Scientist: How does an antibody grip a surface of helices and loops dominated by charged and polar side chains, where every hydrogen bond competes with water? The target is the RutC family protein HD_0322 from Haemophilus ducreyi.

Target sequence: MITRIDVTNRFSEVAIYNGIAYFAGQVPTDESKDAYQQTQQVLSEIDKYLAKSNTDKSRILMATVYLANMADYTEMNRAWDEWVAPNNAPPRAAIEARLANPNWKVEIVITAAINHQ

Starting Fv: VH: QVQLVQSGAEVKKPGASVKVSCKAFGYTFTNSLIHWVRQAPGQGLEWVGWIYPKSGGTNYAQKFQGRVTMTRDTSISTAYMELSRLRSDDTAVYYCARQNPLTSLVEIWGQGTMVTVSS VL: DIQMTQSPSSVSASVGDRVTIACRASESIRFNLNWYQQRPGKAPQLLIYAADLLHSGVPSRFSGSGSGTDFTLTINSLQPEDFATYYCQQHSSTPWTFGGGTKLEIK

Backbone model:
């Protein structure tokens, strides 16, 4: 059975199957901010959906970071390094891609293991 | 048990500086952001900024930029906040608080340090 | 800076009452809102995070709701230990900002 969290007509924010949570890509809440602040916003949304999925950032299995411009790599990493779970950094790809809104500097997609009951 | 223990109350004159310490116990000090939040007597809470002890990197509220310096000594698991050119409206209780490294929640707070600025 | 406006600034209520506290952000913060309780002479304590999730150990009589700019903290069946000041706080973008607080007093 697939459990879904925060379902809209277009997508689910989370889908859970066989102990693994698959998350929609998270985007900044304020597109006027710089890459450091936009990354903080994205990571805050990720923390929310991890909590709603009964898990936390130490259980992330994979993270893909999409940057609109690779020049923002260092500032994205500054936010990431302040946030990442100690001793449990996930496998991560950081790549350049054109995002759906040209003012978004970053989008992050994760998967995570959920906690056992 | 995780706790934050702050330095004692300070009385300062206008124009002076104060340095408040926050010593961490029961967790790996370098792994968690330390926030500083102040509260003037009878007033609400005001975020001053944070320090990331691992890198020493800081983020200050614009209001305090140029007057506040946050540092740490990782060898003794202690964060510091120094506020310069003190004014009477800097009179407040200053709190440090730890951001949980797994959940990102700011849930563990120091006991607070009263700083009084008076002529 | 994102400004947080709380209302009312104070409320008098009796044990057993239902109390609602409002918080408004000057721009959308989506779900990036915490609620803190502060008793006199004490540090703040986290009650609610992500607008509507209860922090560990918080009684179920507390609930949060809202998203975007308008948020509500509700206390059902008020207890003697609930008489304190309540603050909302946004963490959508720095500087983190707090509401002005709501003091809940016993009638």
């Amino acid at each position: 059975m697939i459990t879904r969290i925060d379902v809209t007509n277009r997508f689910s924010e989370v889908a859970i199957y066989n102990g693994i949570a698959y998350f929609a890509g998270q985007v900044p809440t304020d597109e006027s901010k710089d890459a450091y602040q936009q990354t903080q916003q994205v990571l805050s949304e990720i923390d929310k959906y991890l909590a709603k999925s009964n898990t936390d950032k130490s259980r992330i299995l994979m993270a893909t970071v999409y940057l609109a411009n690779m020049a923002d790599y260092t500032e994205m990493n500054r936010a990431w390094d302040e946030w990442v779970a100690p001793n449990n950094a996930p496998p991560r790809a950081a790549i350049e891609a054109r995002l759906a809104n040209p003012n978004w500097k970053v989008e992050i997609v994760i998967t995570a293991a959920i906690n056992h009951q | 048990q995780v706790q934050l223990v702050q330095s004692g109350a300070e009385v300062k004159k206008p124009g002076a500086s104060v340095k408040v310490s926050c010593k961490a116990f029961g967790y790996t000090f370098t792994n968690s952001l330390i926030h500083w939040v102040r509260q003037a007597p009878g007033q609400g809470l005001e975020w001053v900024g944070w320090i990331y002890p691992k890198s020493g990197g800081t983020n200050y509220a614009q209001k305090f930029q140029g007057r506040v310096t946050m540092t740490r000594d990782t060898s003794i698991s202690t964060a510091y906040m120094e506020l310069s050119r003190l004014r009477s409206d800097d009179t407040a209780v200053y709190y440090c608080a730890r951001q949980n490294p797994l959940t990102s929640l700011v849930e563990i707070w120091g006991q607070g340090t009263m700083v009084t600025v008076s002529s | 800076d994102i400004q947080m406006t709380q209302s009312p600034s104070s409320v008098s209520a009796s044990v057993g009452d239902r109390v609602t506290i409002a918080c408004r952000a000057s721009e959308s913060i989506r779900f990036n809102l915490n609620w803190y309780q502060q008793r006199p002479g004490k540090a703040p304590q986290l009650l609610i995070y992500a607008a509507d999730l209860l922090h560990s150990g918080v009684p179920s009589r507390f609930s949060g709701s809202g998203s975007g700019t308008d948020f509500t903290l509700t206390i059902n069946s008020l207890q003697p230990e609930d008489f304190a000041t309540y603050y909302c706080q946004q963490h959508s973008s720095t500087p983190w900002t707090f509401g002005g607080g709501t003091k809940l007093e016993i009638k």

Colleague: Structures and outcomes here are all computed predictions, not measurements. Numbering runs sequentially along each chain. Antibody residues carry VH or VL, and the others are the target's. Each candidate is compared with the baseline, the best design so far.

Scientist: VL Phe31 rests against Lys48, and VL Asn32 hydrogen-bonds to Ser44. With histidine and serine in their respective places, do we lose affinity?

Colleague: No, predicted affinity rises greatly, making this the baseline. VL Ser32 keeps the Ser44 bond, while VL His31 touches Lys48 and adds hydrogen bonds to Glu45. A polar ring plausibly suits this charged patch, though either substitution could contribute.

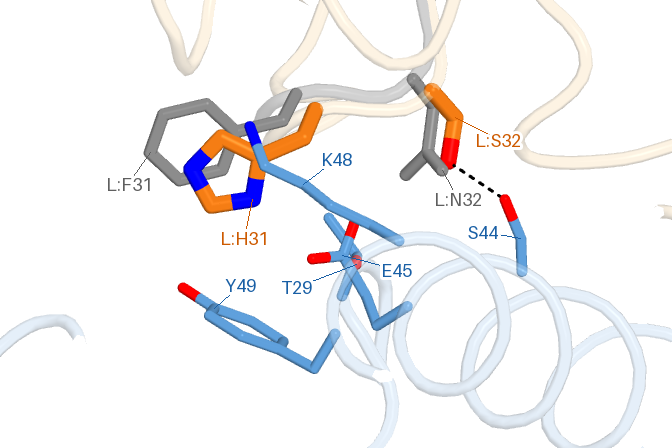
Histidine at VL 31 and serine at VL 32, with old side chains gray, new ones orange, and target residues including Ser44, Glu45 and Lys48 blue. Each close-up shows one of several predicted models, with close polar atoms joined by dashes; the description keeps to bonds found in a majority of the models.

Scientist: VL Arg30 forms salt bridges with Glu13 and Glu45 and bonds to Gln26. Which way does affinity move with glutamine in its place?

Colleague: It stays put in the prediction, so arginine remains. Glutamine lies against Thr29 and Glu45, and new hydrogen bonds elsewhere may offset the lost bridges.

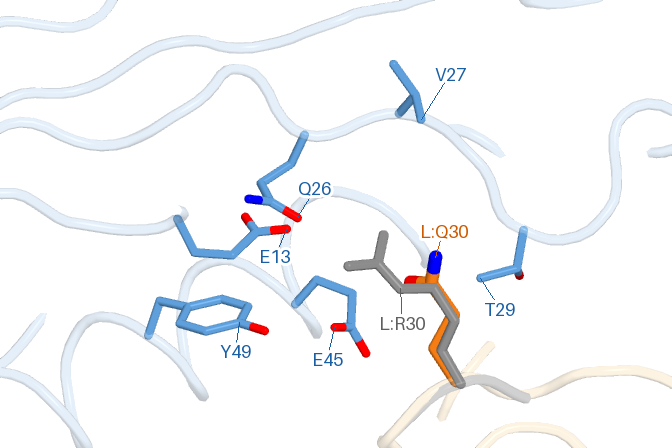
Glutamine in place of VL Arg30, with Glu13, Gln26, Thr29 and Glu45.

Scientist: VH Leu102 bonds backbone to backbone with Lys57. Does glutamate in its place improve affinity?

Colleague: No, predicted affinity is about equal, and the baseline stands. The backbone bond survives, needing no particular side chain. Glutamate touches Ser58, but repulsion from Asp56 may cancel any benefit.

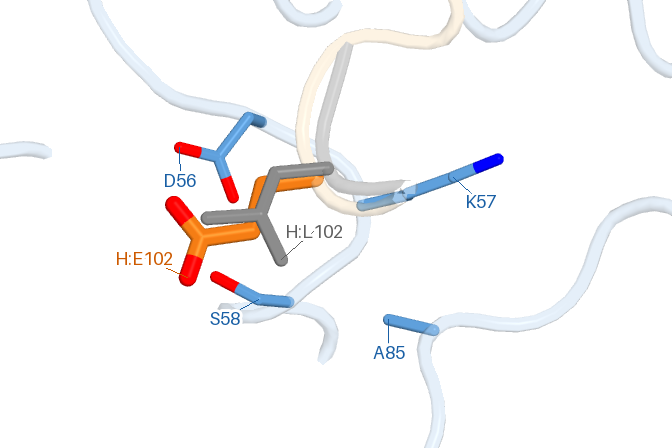
Glutamate in place of VH Leu102, with Asp56, Lys57 and Ser58.

Scientist: VH Asn31 touches Pro86, and VH Leu33 grazes Glu82. Should serine and arginine in their respective places go into affinity maturation?

Colleague: No, they are predicted to undermine binding. Serine still touches Pro86 and arginine bonds to the Glu82 backbone, but VH Trp50 loses Glu82 and VH Asn59 loses Tyr36. The long arginine may displace its neighbours.

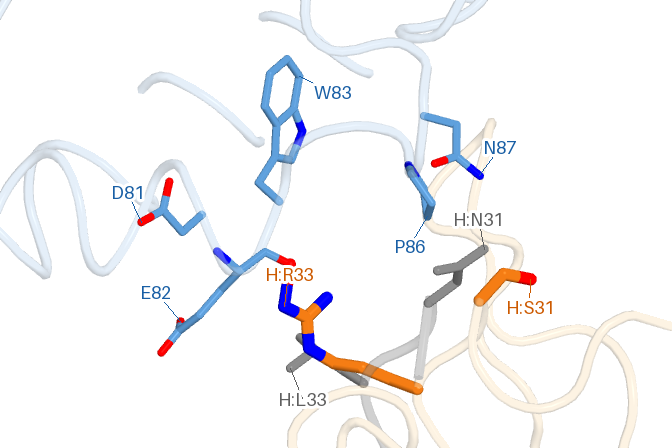
Serine at VH 31 and arginine at VH 33, with Glu82 and Pro86.

Scientist: Take tyrosine in place of VH Thr103, which skims Asp47 and Lys57, histidine in place of VL Ser28, which skims Thr29, and threonine in place of the salt-bridging VL Arg30. Do we lose affinity?

Colleague: Yes, predicted affinity falls sharply. Tyrosine meets Asp56, histidine meets Thr29, and threonine bonds to Glu45. VL His31 loses its hold on Glu45, a possible cause, but no single substitution can be blamed.

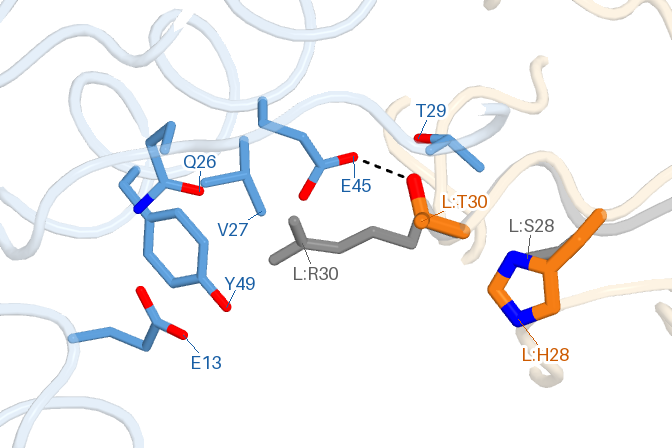
Histidine at VL 28 and threonine at VL 30, with Thr29 and Glu45.

Scientist: Which way does affinity move with aspartate in place of VH Asn31, against Pro86, and tyrosine in place of VL His91, which bonds to Ser44?

Colleague: Upward in the prediction, and both join the baseline. Aspartate keeps the Pro86 contact, tyrosine trades the Ser44 bond for packing, and VL Ser92 gains a bond to Gln41. The larger ring may seat that loop better, though its effect isn't isolated.

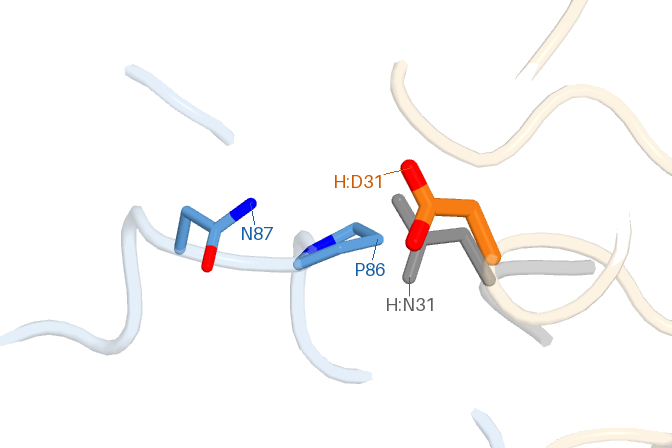
Aspartate in place of VH Asn31, with Pro86 and Asn87.

Scientist: VL Ser32 bonds to Ser44, and VL Ala50 nestles against Lys48, bonding through its own backbone. Does tyrosine in place of each improve affinity?

Colleague: No, predicted affinity is far poorer. No reliable binding arrangement emerges, so the new contacts are unknown. Two large rings may simply not fit against this helix.

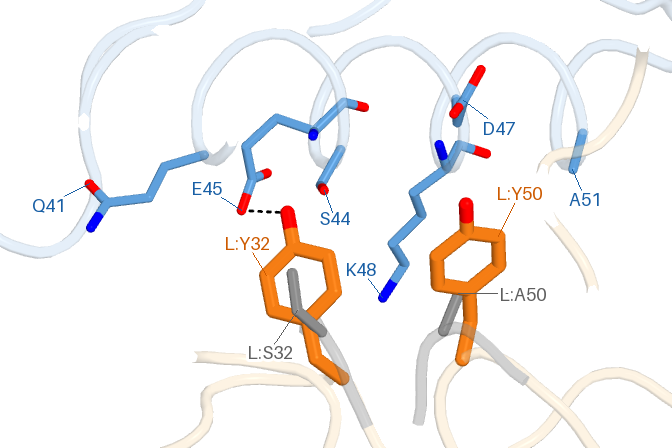
Tyrosines at VL 32 and VL 50, with Ser44 and Lys48.

Scientist: VL His31 holds Glu45 and Lys48, VL Ser32 bonds to Ser44, and VL Ser92 to Gln41. Should phenylalanine, asparagine and leucine, respectively, go in their places?

Colleague: They're optional: predicted binding is about unchanged, and the baseline stays. Phenylalanine packs without hydrogen bonds, asparagine keeps Ser44, and leucine covers Thr29 and Gln41. Since this undoes the earlier favourable pair, leucine's packing may be compensating.

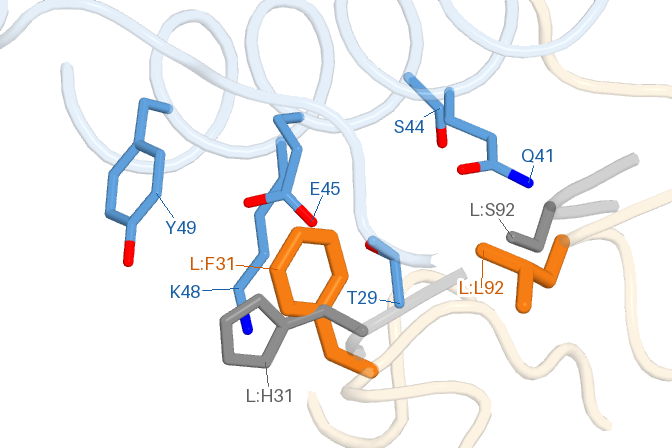
Phenylalanine at VL 31 and leucine at VL 92, with Thr29, Gln41, Glu45 and Lys48.

Scientist: With glutamine in place of the salt-bridging VL Arg30, plus serine in place of VL Thr94, whose backbone bonds to Gln37, do we lose affinity?

Colleague: Yes, predicted affinity falls. Glutamine bonds to Thr29, and serine's backbone to Gln37 and Gln40, so the contacts offer no clear explanation. Glutamine alone is neutral on an earlier baseline, which points tentatively to threonine's lost methyl group or to the combination.

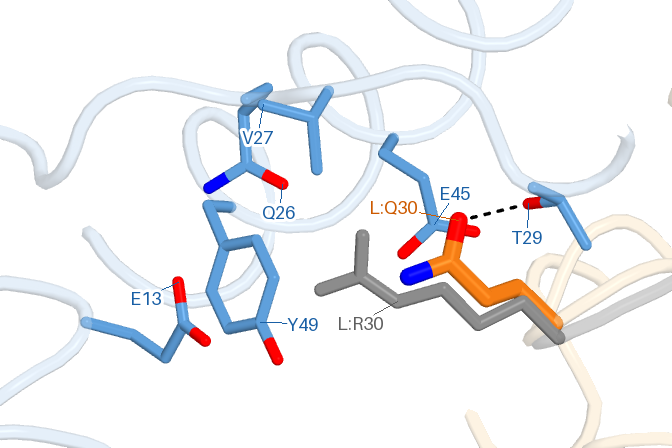
Glutamine in place of VL Arg30, with Glu13, Thr29 and Glu45.

Scientist: VH Asn100 grazes Lys57, VH Glu107 has no lasting target contact, and VL Ser93 brushes Lys33, Gln37 and Gln41. Where does affinity go with aspartate in place of both VH residues and glutamate in place of the serine?

Colleague: Slightly upward in the prediction, and all three enter the baseline. VL Glu93 forms a salt bridge with Lys33 and bonds to Gln41, despite nearby Asp30. It seems the likeliest contributor, since neither new aspartate gains a contact.

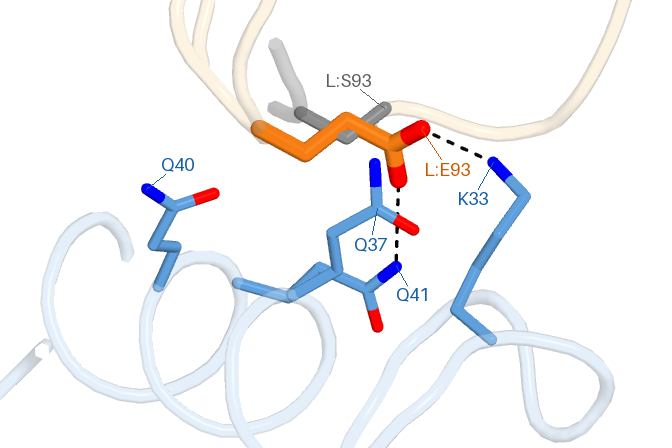
Glutamate in place of VL Ser93, with Lys33, Gln37 and Gln41.

Scientist: Does affinity improve with glutamate in place of VH Asp100, which grazes Lys57, and tryptophan in place of VL Ser28, which grazes Thr29?

Colleague: No, predicted affinity is poorer. Tryptophan leans on Thr29, glutamate finds no steady partner, and VH bonds to Tyr36 and the Lys57 backbone disappear. Either substitution might shift how the antibody sits.

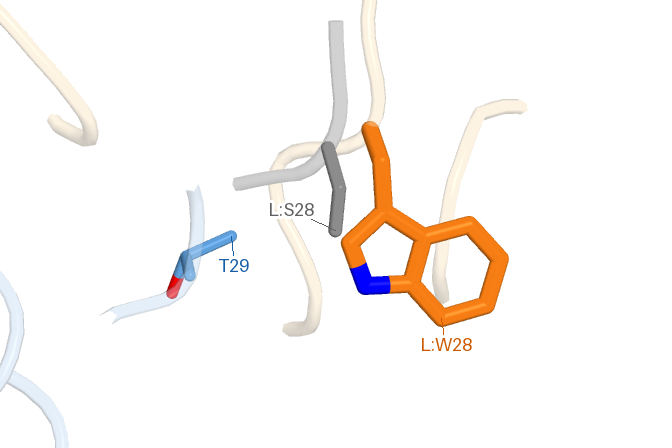
Tryptophan in place of VL Ser28, with Thr29.

Scientist: VL Ser92 now bonds backbone to backbone with Gln41. Should tyrosine in its place go forward?

Colleague: Yes, it slightly boosts predicted binding and joins the baseline. It keeps that bond, covers Thr29 and Gln41, and hydrogen-bonds to Thr29. As with leucine, filling this space seems useful, though lost salt bridges to Glu13 and Lys48 may limit the gain.

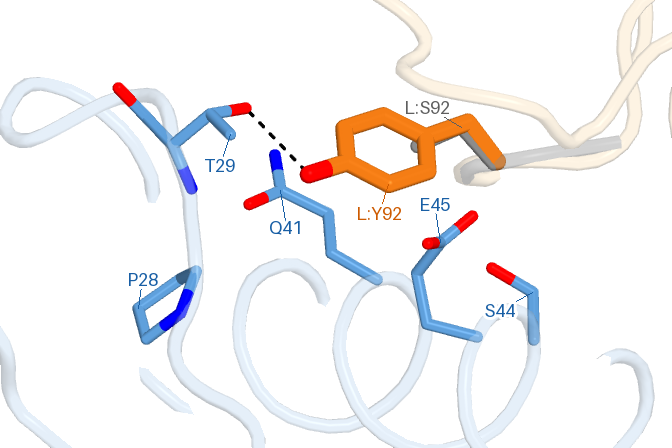
Tyrosine in place of VL Ser92, with Thr29 and Gln41.

Scientist: VH Asn59 bonds to Tyr36, VL His31 to Glu45 and Lys48, and VL Leu53 touches Lys52. With isoleucine, serine and valine in their respective places, do we lose affinity?

Colleague: Yes, predicted affinity drops steeply. Isoleucine touches Tyr36 without bonding, serine keeps Lys48 but loses Glu45, and valine falls short of Lys52. Any of these losses could matter.

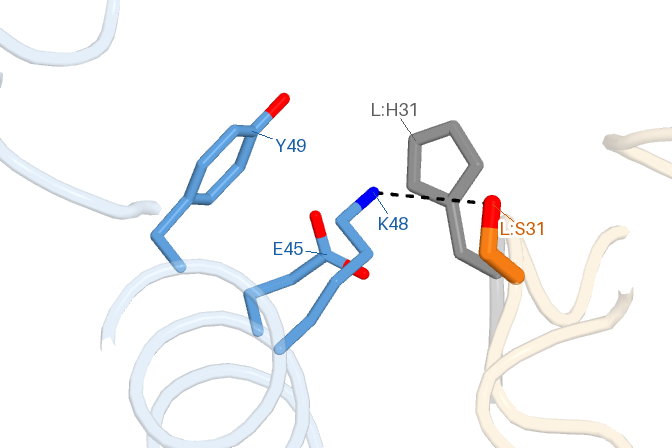
Serine in place of VL His31, with Glu45, Lys48 and Tyr49.

Scientist: Consider serine in place of VH Asp31, against Pro86, phenylalanine in place of VL His31, bonded to Glu45 and Lys48, and serine in place of VL Glu93, paired with Lys33. Which way does affinity move?

Colleague: Far downward in the prediction. The Pro86 contact persists, but phenylalanine offers only packing against Glu45, Lys48 and Tyr49, and VL Ser93 hardly reaches Lys33. Losing polar interactions at both spots is a likely cause.

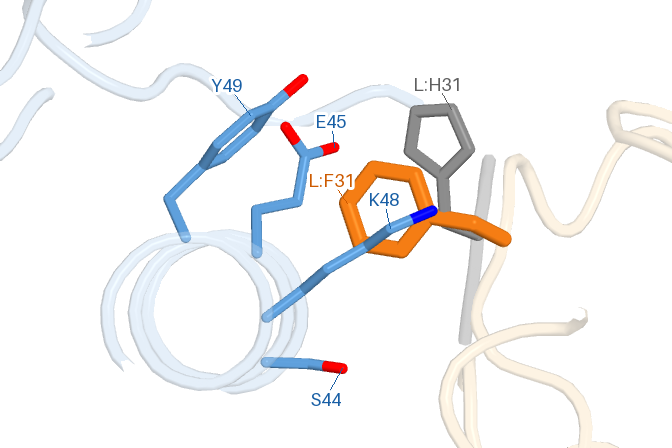
Phenylalanine in place of VL His31, with Glu45, Lys48 and Tyr49.

Scientist: Does histidine in place of VL Ser32, the partner of Ser44, give better affinity than the baseline?

Colleague: No, predicted affinity is far poorer. Histidine still bonds to Ser44, but VH Trp50, VH Asn59 and VH Leu102 lose contacts. The ring probably needs more room than serine or asparagine and shifts the interface.

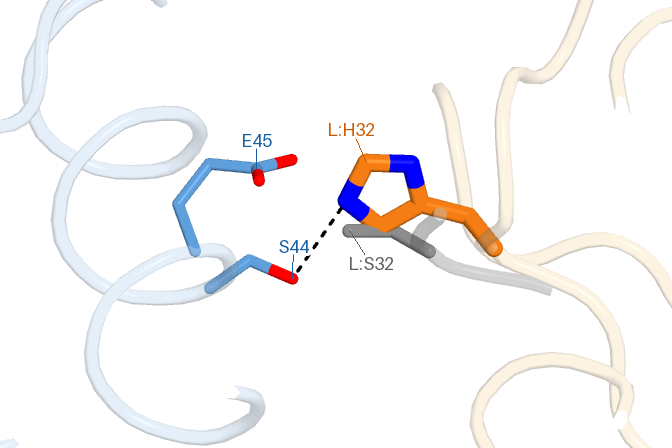
Histidine in place of VL Ser32, with Ser44 and Glu45.

Scientist: Which candidate is best overall?

Colleague: The one that adds VL Tyr92. It also carries VH Asp31, VH Asp100, VH Asp107, VL His31, VL Ser32, VL Tyr91 and VL Glu93. Its interface is confidently modelled, and its predicted binding is far better than the starting design's.

Final sequence: VH: QVQLVQSGAEVKKPGASVKVSCKAFGYTFTDSLIHWVRQAPGQGLEWVGWIYPKSGGTNYAQKFQGRVTMTRDTSISTAYMELSRLRSDDTAVYYCARQDPLTSLVDIWGQGTMVTVSS VL: DIQMTQSPSSVSASVGDRVTIACRASESIRHSLNWYQQRPGKAPQLLIYAADLLHSGVPSRFSGSGSGTDFTLTINSLQPEDFATYYCQQYYETPWTFGGGTKLEIK

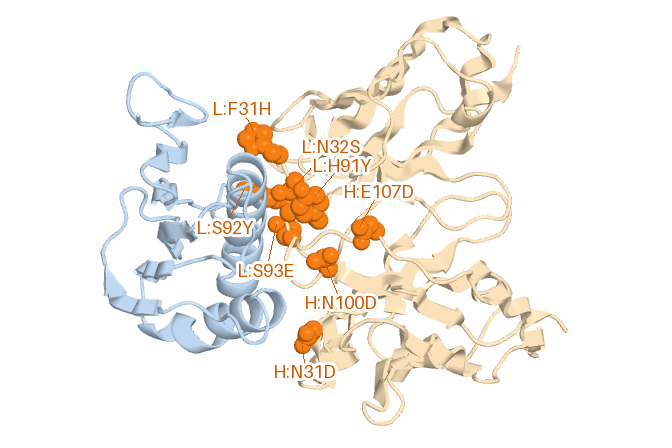
The final complex, with the target pale blue, the binder pale orange, and side chains that differ from the start as orange spheres.

Scientist: So what does this target want from a binder?

Colleague: The predictions favour a close, polar fit along the helix bearing Ser44, Glu45 and Lys48: a hydrogen-bonding ring at VL 31 and a small polar residue at VL 32. They also favour a larger side chain at VL 92 over Thr29 and Gln41. Tyrosine at VL 91, an acid at VL 93 facing Lys33, threonine at VL 94 and leucine at VL 53 look useful, though only from grouped substitutions.

On the VH side, they favour keeping VH Trp50 against Glu82, VH Asn59 bonded to Tyr36, and the VH 102 backbone paired with Lys57. They disfavour rings at VL 32 and, less certainly, bulk at VL 28, VL 50 and VH 33. Above all, they warn against gaining a local contact at the cost of the fit across both chains.